The target is a GIY-YIG nuclease family protein from Nevskiaceae: MPDSPAPAPWYVYMLECTGDLLYTGVTPDVAQRFEKHRSGRGAAFTRINPPLRVLAALACENRSAALKAEAALKKRRRPAKLAWVRENPWPT

The starting binder is a nanobody of 122 residues: QVQLQESGGGLVQAGGSLRLSCAVSGSISRIVIMGWYRQAPGKQREFVASIFSDGTIYYRDSVKGRFTISRDNAKNTVYLQMNSLKPEDTAVYYCNAKVFLRGGDGVAKNYWGQGTQVTVSS

This is the structural model for those sequences.
């Protein structure tokens, strides 16, 4: 059967930032978004606490699913956020 | 239920080649990322290669130029062609698939194969 084009997924992702801080966000393009954060064009938090690397990301079917996943992830305390990172390695 | 079926491992002399295959079956809406990881005794599992649904490919630096990942979307199958094998490539190789399940919540799920042994003798 022929493949149909599928809409690009959205990602919920987590960054390691300076000061041993974690940042959570959503994006359709993890590499592009990380570069925006690195250049100071991403968010106030990552301007103050520069990002070091992408720790993890998880694909979602659409922006709404990614936003729900982001909200749930932000509620977790640090040990549970780090468990999530181990479960969702970013294969790059 | 989602299952990953790996094949193609074995014993090979240094400098030789092997081709791994991994077929994904089950109630899948679509596959987002497929890839290969490996684990040698006493070591942590490490990333080897991945292929994204948009065709983007990544490799661990130590395998670039020697390993090639490819896929057959019609068969939901990923391949790892391993050339110029070295003893340090000896490991159990695990297939990984990140998929959206049919009837799922719109968040990808990870599935792992059982692993296939690759042994490279010097």
């Amino acid at each position: 059967m022929p493949d149909s084009p599928a809409p690009a997924p959205w990602y919920v992702y987590m960054l390691e930032c300076t000061g041993d801080l974690l940042y959570t966000g959503v994006t359709p393009d993890v590499a592009q978004r990380f570069e925006k954060h690195r250049s100071g064009r991403g968010a106030a938090f990552t301007r103050i606490n520069p990002p070091l690397r992408v720790l993890a990301a998880l694909a979602c079917e659409n922006r709404s699913a990614a936003l729900k996943a982001e909200a749930a992830l932000k509620k977790r305390r640090r040990p549970a956020k780090l468990a999530w990172v181990r479960e969702n390695p970013w294969p790059t | 239920q989602v299952q990953l079926q790996e094949s193609g491992g074995g014993l090979v002399q240094a400098g030789g080649s092997l081709r791994l295959s991994c077929a994904v079956s089950g109630s899948i809406s679509r596959i987002v990322i497929m890839g290969w990881y490996r684990q040698a005794p006493g070591k942590q599992r490490e990333f080897v290669a991945s292929i994204f649904s948009d065709g983007t490919i990544y490799y661990r630096d130590s395998v670039k130029g020697r390993f090639t990942i490819s896929r057959d979307n019609a068969k939901n199958t990923v391949y790892l062609q391993m050339n110029s094998l070295k003893p340090e490539d000896t490991a159990v190789y695990y297939c990984n698939a990140k998929v959206f399940l049919r009837g799922g919540d719109g968040v990808a799920k990870n599935y792992w194969g059982q692993g296939t042994q690759v042994t490279v003798s010097s």

Numbering is sequential along each chain and follows no antibody scheme. The site includes the target's strand from Leu58 to Cys60 with the adjoining Glu61, its C-terminal tail from Asn88 to Thr92, and its N-terminal loop around Pro7 and Pro9. The nanobody's CDR3 lies along the strand, CDR2 and the framework meet the tail, and CDR1 reaches all three regions. Every structure and binding effect here, however plausible, is computed rather than measured. Each round adds substitutions to the reference, the best design so far.

What happens with Phe52→Leu/Tyr58→Thr/Val107→Pro? The binder's Phe52 rests on target Trp90 and Pro91, its Tyr58 on target Thr92, and its Val107 on target Leu58 and Cys60. The variant is predicted to bind worse. Of those contacts only Leu58 remains, and binder Gly106 loses its backbone hydrogen bond to target Glu61. New tail contacts from binder Lys98 and Trp112 apparently do not compensate.

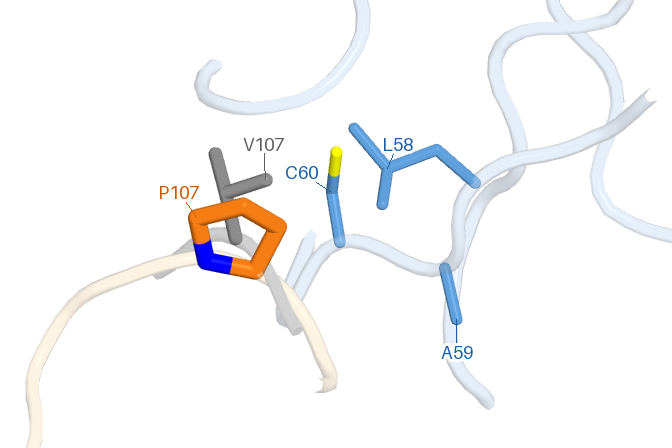
Val107→Pro beside target Leu58, Ala59 and Cys60, with the old side chain gray, the new one orange and target residues blue. These views use one predicted model apiece and draw its polar contacts as dashes; the description keeps to bonds found in a majority of the models.

How does Ser50→Tyr/Gly106→Tyr/Asn110→His fare? Ser50 hydrogen-bonds to the backbone of target Pro91, Gly106 pairs with target Glu61, and Asn110 grazes target Glu87 and Asn88. Computed binding goes down sharply. The nanobody cannot be placed reliably, so crowding by the two tyrosines is only a guess.

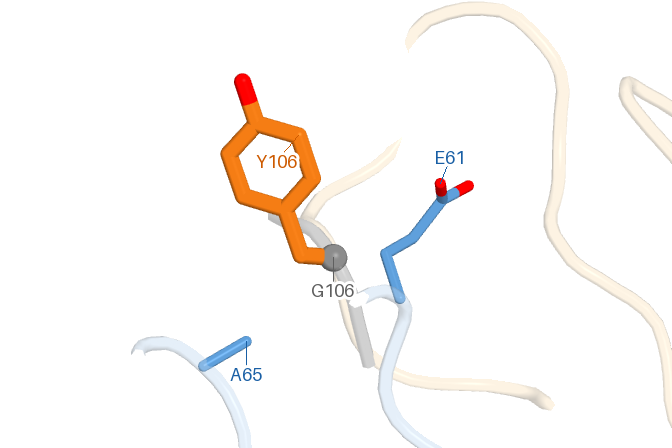
Gly106→Tyr beside target Glu61 and Ala65.

What about Tyr58→Glu/Gly106→Ala/Ala108→Tyr? Tyr58 touches target Thr92, while Gly106 and Ala108 make backbone hydrogen bonds with target Glu61 and Ala59, respectively. This design is predicted to bind far more weakly, and its position is uncertain. Larger side chains may keep CDR3 from lying close to the strand.

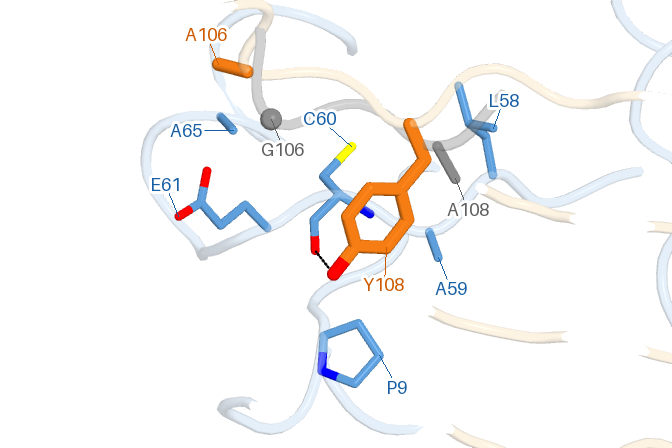
Ala108→Tyr/Gly106→Ala along target Leu58 to Glu61.

What follows from Arg30→Thr/Phe100→Leu? Arg30 hydrogen-bonds to the backbone of target Pro7, and Phe100 spans target Pro9, Ala59, Cys60 and Glu61. The modelled interface deteriorates greatly. Thr30 loses the hydrogen bond, and Leu100 reaches only Cys60 and Glu61. Although binder Val32 picks up target Pro9, the shorter side chains probably hold the N-terminal loop less well.

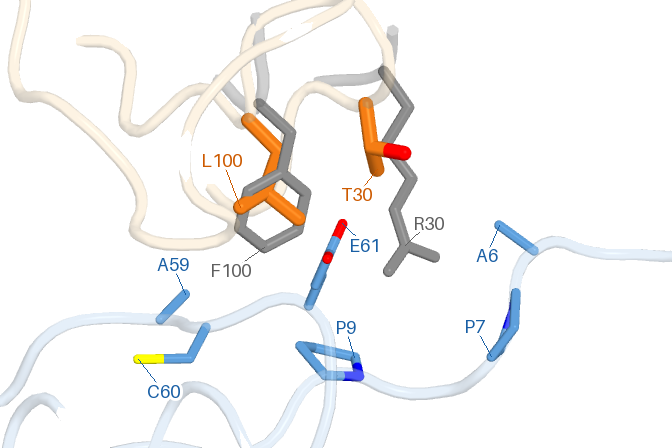
Phe100→Leu/Arg30→Thr near target Pro7, Pro9 and Ala59 to Glu61.

And Phe52→Leu/Tyr58→Thr on their own, replacing the rings that touch target Trp90, Pro91 and Thr92? The pair is expected to reduce affinity. Thr58 meets target Pro91, but Leu52 finds no lasting partner, suggesting that the tail prefers an aromatic face at binder position 52. Binder Gly106 keeps its hydrogen bond, which points to Pro107 as the cause of that bond's loss in the first round.

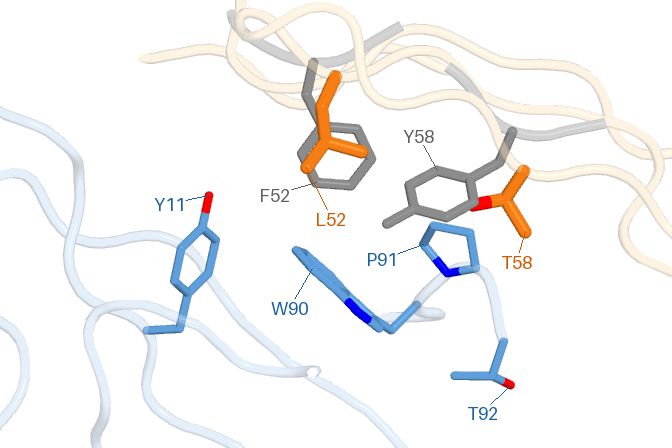
Phe52→Leu/Tyr58→Thr beside target Tyr11, Trp90, Pro91 and Thr92.

Where does Ser50→Ala/Val107→Glu/Ala108→Ser lead? Ser50 bonds to target Pro91, Val107 lies against target Leu58 and Cys60, and Ala108 pairs with target Ala59. Computed binding goes up, and this becomes the reference. Ala50 still touches Pro91, and Glu107 still touches Leu58. Ser108 keeps the backbone pairing and adds a hydrogen bond from its hydroxyl to the backbone of Ala59, while binder Lys98 and Trp112 engage target Pro89. The hydroxyl plausibly helps, though the three substitutions cannot be separated.

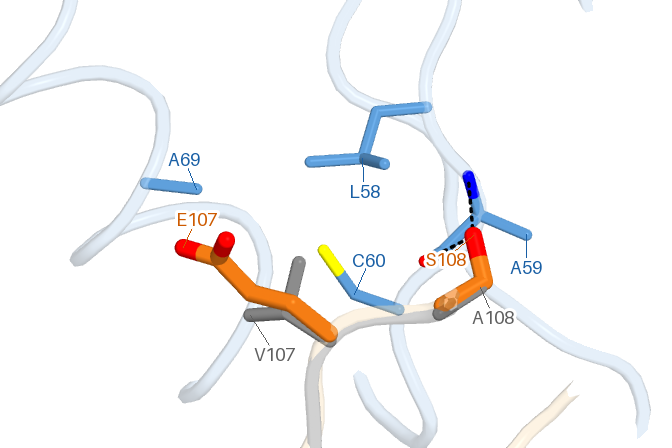
Val107→Glu/Ala108→Ser beside target Leu58, Ala59, Cys60 and Ala69.

What does Ile33→Leu/Tyr58→Lys do? In the reference, Ile33 touches target Trp90, and Tyr58 only brushes target Ala31 and Pro91. The design is predicted to bind more tightly, so both substitutions carry forward. Leu33 covers Trp90 and Pro91, and Lys58 rests on Pro91. Binder Lys98 gains a hydrogen bond to target Ala57, while binder Asn110 loses one to target Asn88. Fuller packing around the nonpolar proline ring may explain the gain.

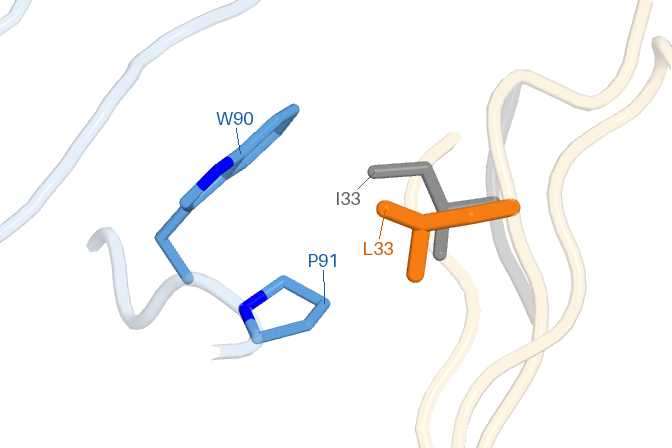
Ile33→Leu beside target Trp90 and Pro91.

How about Arg30→Pro/Ala50→Ser/Ser108→Asn? Arg30 contacts target Ala6 and Pro7, Ala50 touches target Pro91, and Ser108 bonds to target Ala59. The variant is predicted to bind much worse, with no dependable arrangement to inspect. Proline cannot donate arginine's hydrogen bond, and asparagine may be too large beside the strand.

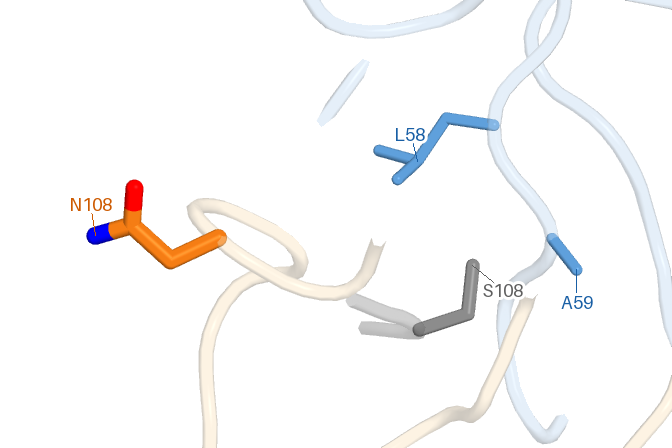
Ser108→Asn overlaid on the reference pose, beside target Leu58 and Ala59.

What comes of Lys58→Arg/Phe100→Val/Ser108→Thr? Lys58 leans on target Pro91, Phe100 bridges target Pro9 and the strand, and Ser108 holds target Ala59. Computed binding goes down steeply, and no trustworthy complex emerges. Valine lacks the ring's reach, and even threonine's extra methyl group could crowd the paired backbones.

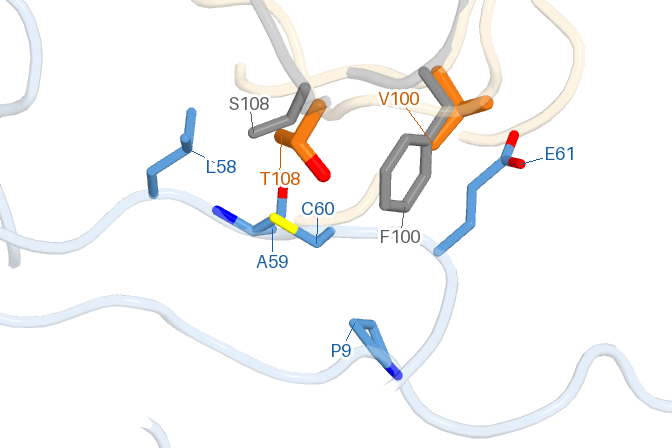
Phe100→Val/Ser108→Thr overlaid on the reference pose, near target Pro9 and Leu58 to Glu61.

What is the effect of Lys98→Asn/Arg102→Gly? Lys98 hydrogen-bonds to the backbones of target Ala57 and Pro89 and lies against target Trp90, while Arg102 has no stable contact. The modelled interface improves, giving a new reference. Asn98 merely skims target Leu58 and Ala59, Gly102 grazes target Glu61, and binder Asn110 regains its bond to target Asn88. Given what is lost, the contacts do not readily explain the result.

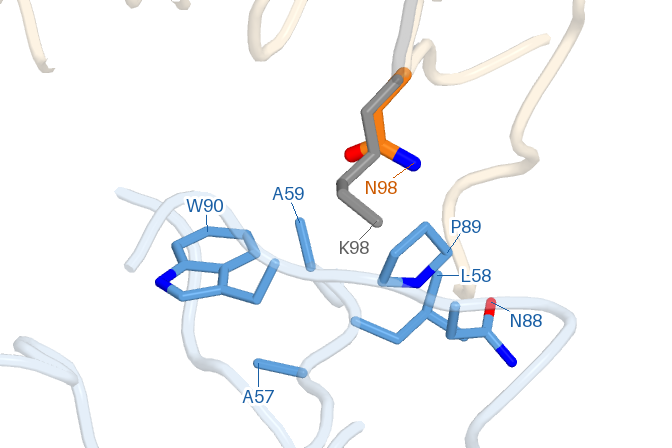
Lys98→Asn between target Ala57 to Ala59 and Asn88 to Trp90.

How does the complex respond to Leu33→Ile/Phe52→Asn/Ser108→Arg? Leu33 and Phe52 cover target Trp90 and Pro91, and Ser108 pairs with target Ala59. These substitutions are expected to reduce affinity greatly. The nanobody sits differently, with Ile33 on target Pro9 and both Asn52 and Arg108 at target Glu61. The arginine forms a salt bridge there, seemingly a poor exchange for the earlier grip on strand and tail.

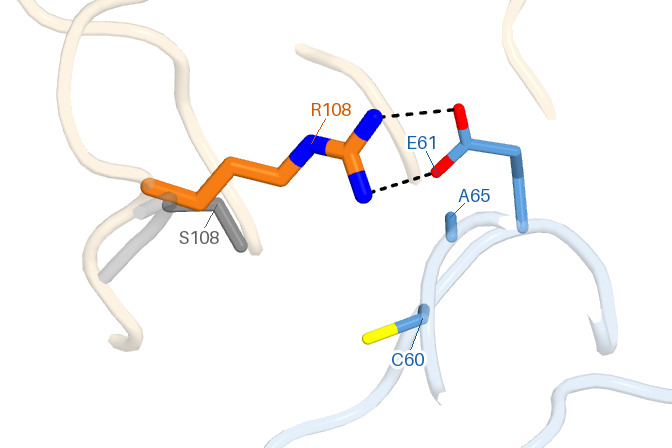
Ser108→Arg near target Cys60, Glu61 and Ala65, with the reference binder overlaid on the variant's pose.

What if the round brings Glu107→Val/Ser108→Ile? Glu107 lies against target Leu58 and Ala69, and Ser108 bonds to target Ala59. The design is predicted to bind far more weakly, and its placement is unresolved. Valine is accommodated at 107 in the starting design, so suspicion falls on isoleucine, which adds bulk and removes the hydroxyl.

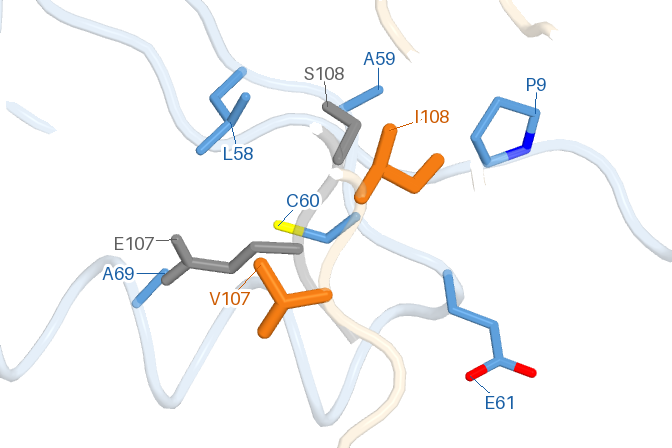
Ser108→Ile/Glu107→Val near target Leu58 to Glu61 and Ala69.

Which way does Phe100→Ser/Gly102→Ile/Gly106→Arg go? Phe100 covers target Pro9 and the strand, Gly102 brushes target Glu61, and Gly106 pairs with its backbone. The modelled interface deteriorates markedly. Ser100 hardly reaches Glu61, Ile102 makes no lasting contact, and binder Arg45 loses a hydrogen bond to target Arg86. Arg106 keeps the backbone pairing but brings its positive charge near target Lys68. Lost packing and repulsion may both contribute.

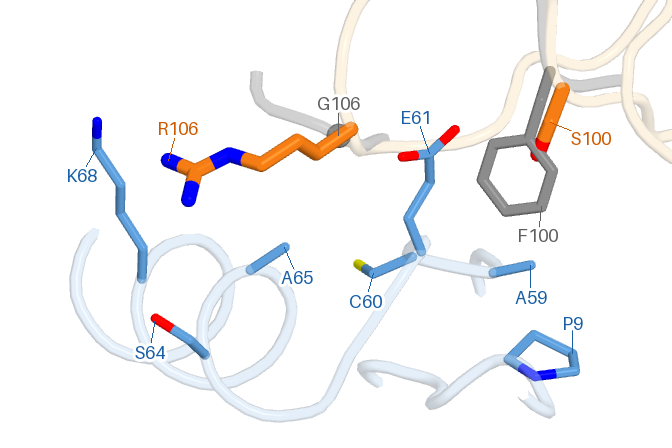
Gly106→Arg/Phe100→Ser near target Pro9, Glu61, Ala65 and Lys68.

What results from Ala50→Gly/Asn98→Ser/Ser108→Ala? Ala50 touches target Pro91, Asn98 skims the strand, and Ser108 bonds to target Ala59. Computed binding goes down by a large margin, leaving the pose in doubt. All three side chains shrink, so lost packing, a missing hydroxyl or added flexibility is likelier than crowding.

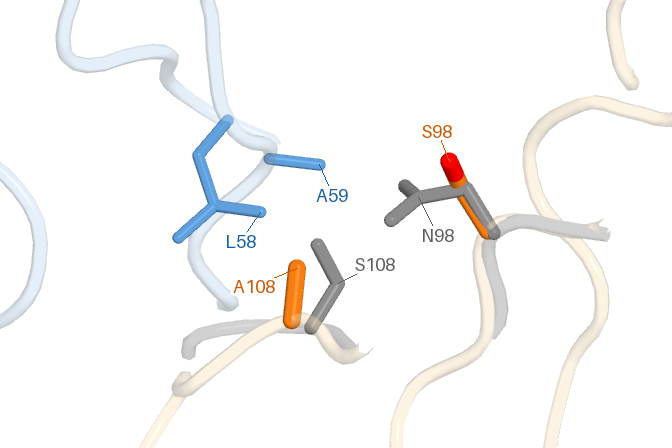
Ser108→Ala/Asn98→Ser overlaid on the reference pose, beside target Leu58 and Ala59.

And Phe100→Gln/Ser108→Tyr, at two positions that both contact target Ala59? This variant is predicted to bind much worse, and its contacts cannot be read with confidence. Glutamine probably replaces a flat nonpolar ring poorly, while tyrosine may not fit where serine does.

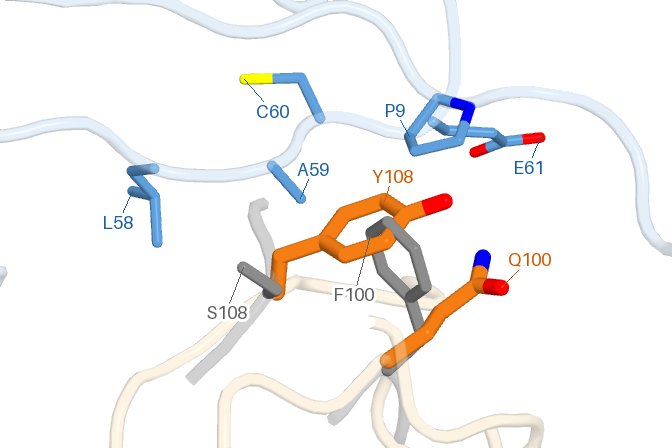
Ser108→Tyr/Phe100→Gln near target Pro9 and Leu58 to Glu61.

What changes with Leu33→Phe/Gly106→Ser? Leu33 rests on target Trp90 and Pro91, and Gly106 pairs with target Glu61. The design is predicted to bind more weakly. Yet both new residues keep those contacts, and binder Lys58 adds a hydrogen bond to the backbone of Pro91. The contacts leave this decline unexplained.

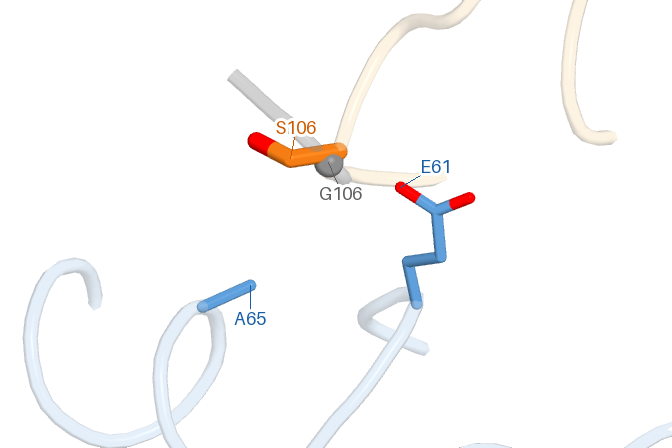
Gly106→Ser beside target Glu61 and Ala65.

How does Leu33→Val/Ser108→Asn/Asn110→Asp turn out? Leu33 covers target Trp90 and Pro91, while Ser108 and Asn110 hydrogen-bond to target Ala59 and Asn88, respectively. The combination is expected to reduce affinity severely, and it yields no reliable pose. Asn108 may again crowd the strand, and Asp110 could put negative charge near target Glu87.

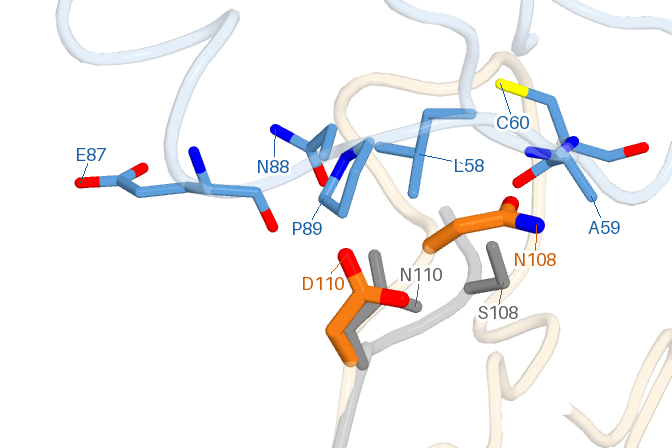
Ser108→Asn/Asn110→Asp overlaid on the reference pose, near target Ala59, Glu87 and Asn88.

The best design overall comes from the tenth round and carries Ile33→Leu/Ser50→Ala/Tyr58→Lys/Lys98→Asn/Arg102→Gly/Val107→Glu/Ala108→Ser. It is predicted to bind far better than the start, with a confidently modelled interface. Its sequence is: QVQLQESGGGLVQAGGSLRLSCAVSGSISRIVLMGWYRQAPGKQREFVAAIFSDGTIKYRDSVKGRFTISRDNAKNTVYLQMNSLKPEDTAVYYCNANVFLGGGDGESKNYWGQGTQVTVSS

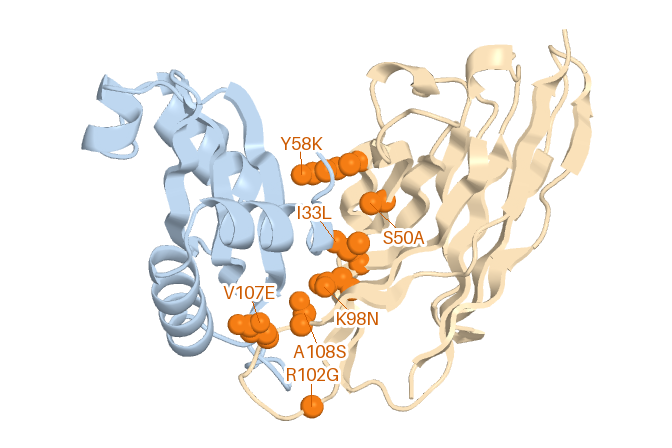
The final complex, with the target pale blue, the binder pale orange and side chains that differ from the start as orange spheres.

The predictions favor a binder that pairs its backbone with the target's strand and surrounds the tail, although substitutions always come in groups here, so each preference is an inference. Along the strand, they favor glycine at binder position 106 opposite target Glu61, a small hydroxyl-bearing serine at 108 opposite target Ala59, and phenylalanine at 100 reaching across to target Pro9. Around target Trp90 and Pro91, they favor packing from binder Leu33, Phe47, a compact Ala50, an aromatic Phe52 and the long chain of Lys58. At the edges, binder Tyr37 and Trp112 cover target Pro89, while binder Arg30, Arg45 and Asn110 supply hydrogen bonds.

The predictions argue against anything larger than serine at binder position 108, any side chain at 106, loss of the rings at 52 and 100, and replacement of Arg30. Every round containing one of those changes lowers computed binding, even when it brings a new hydrogen bond or salt bridge.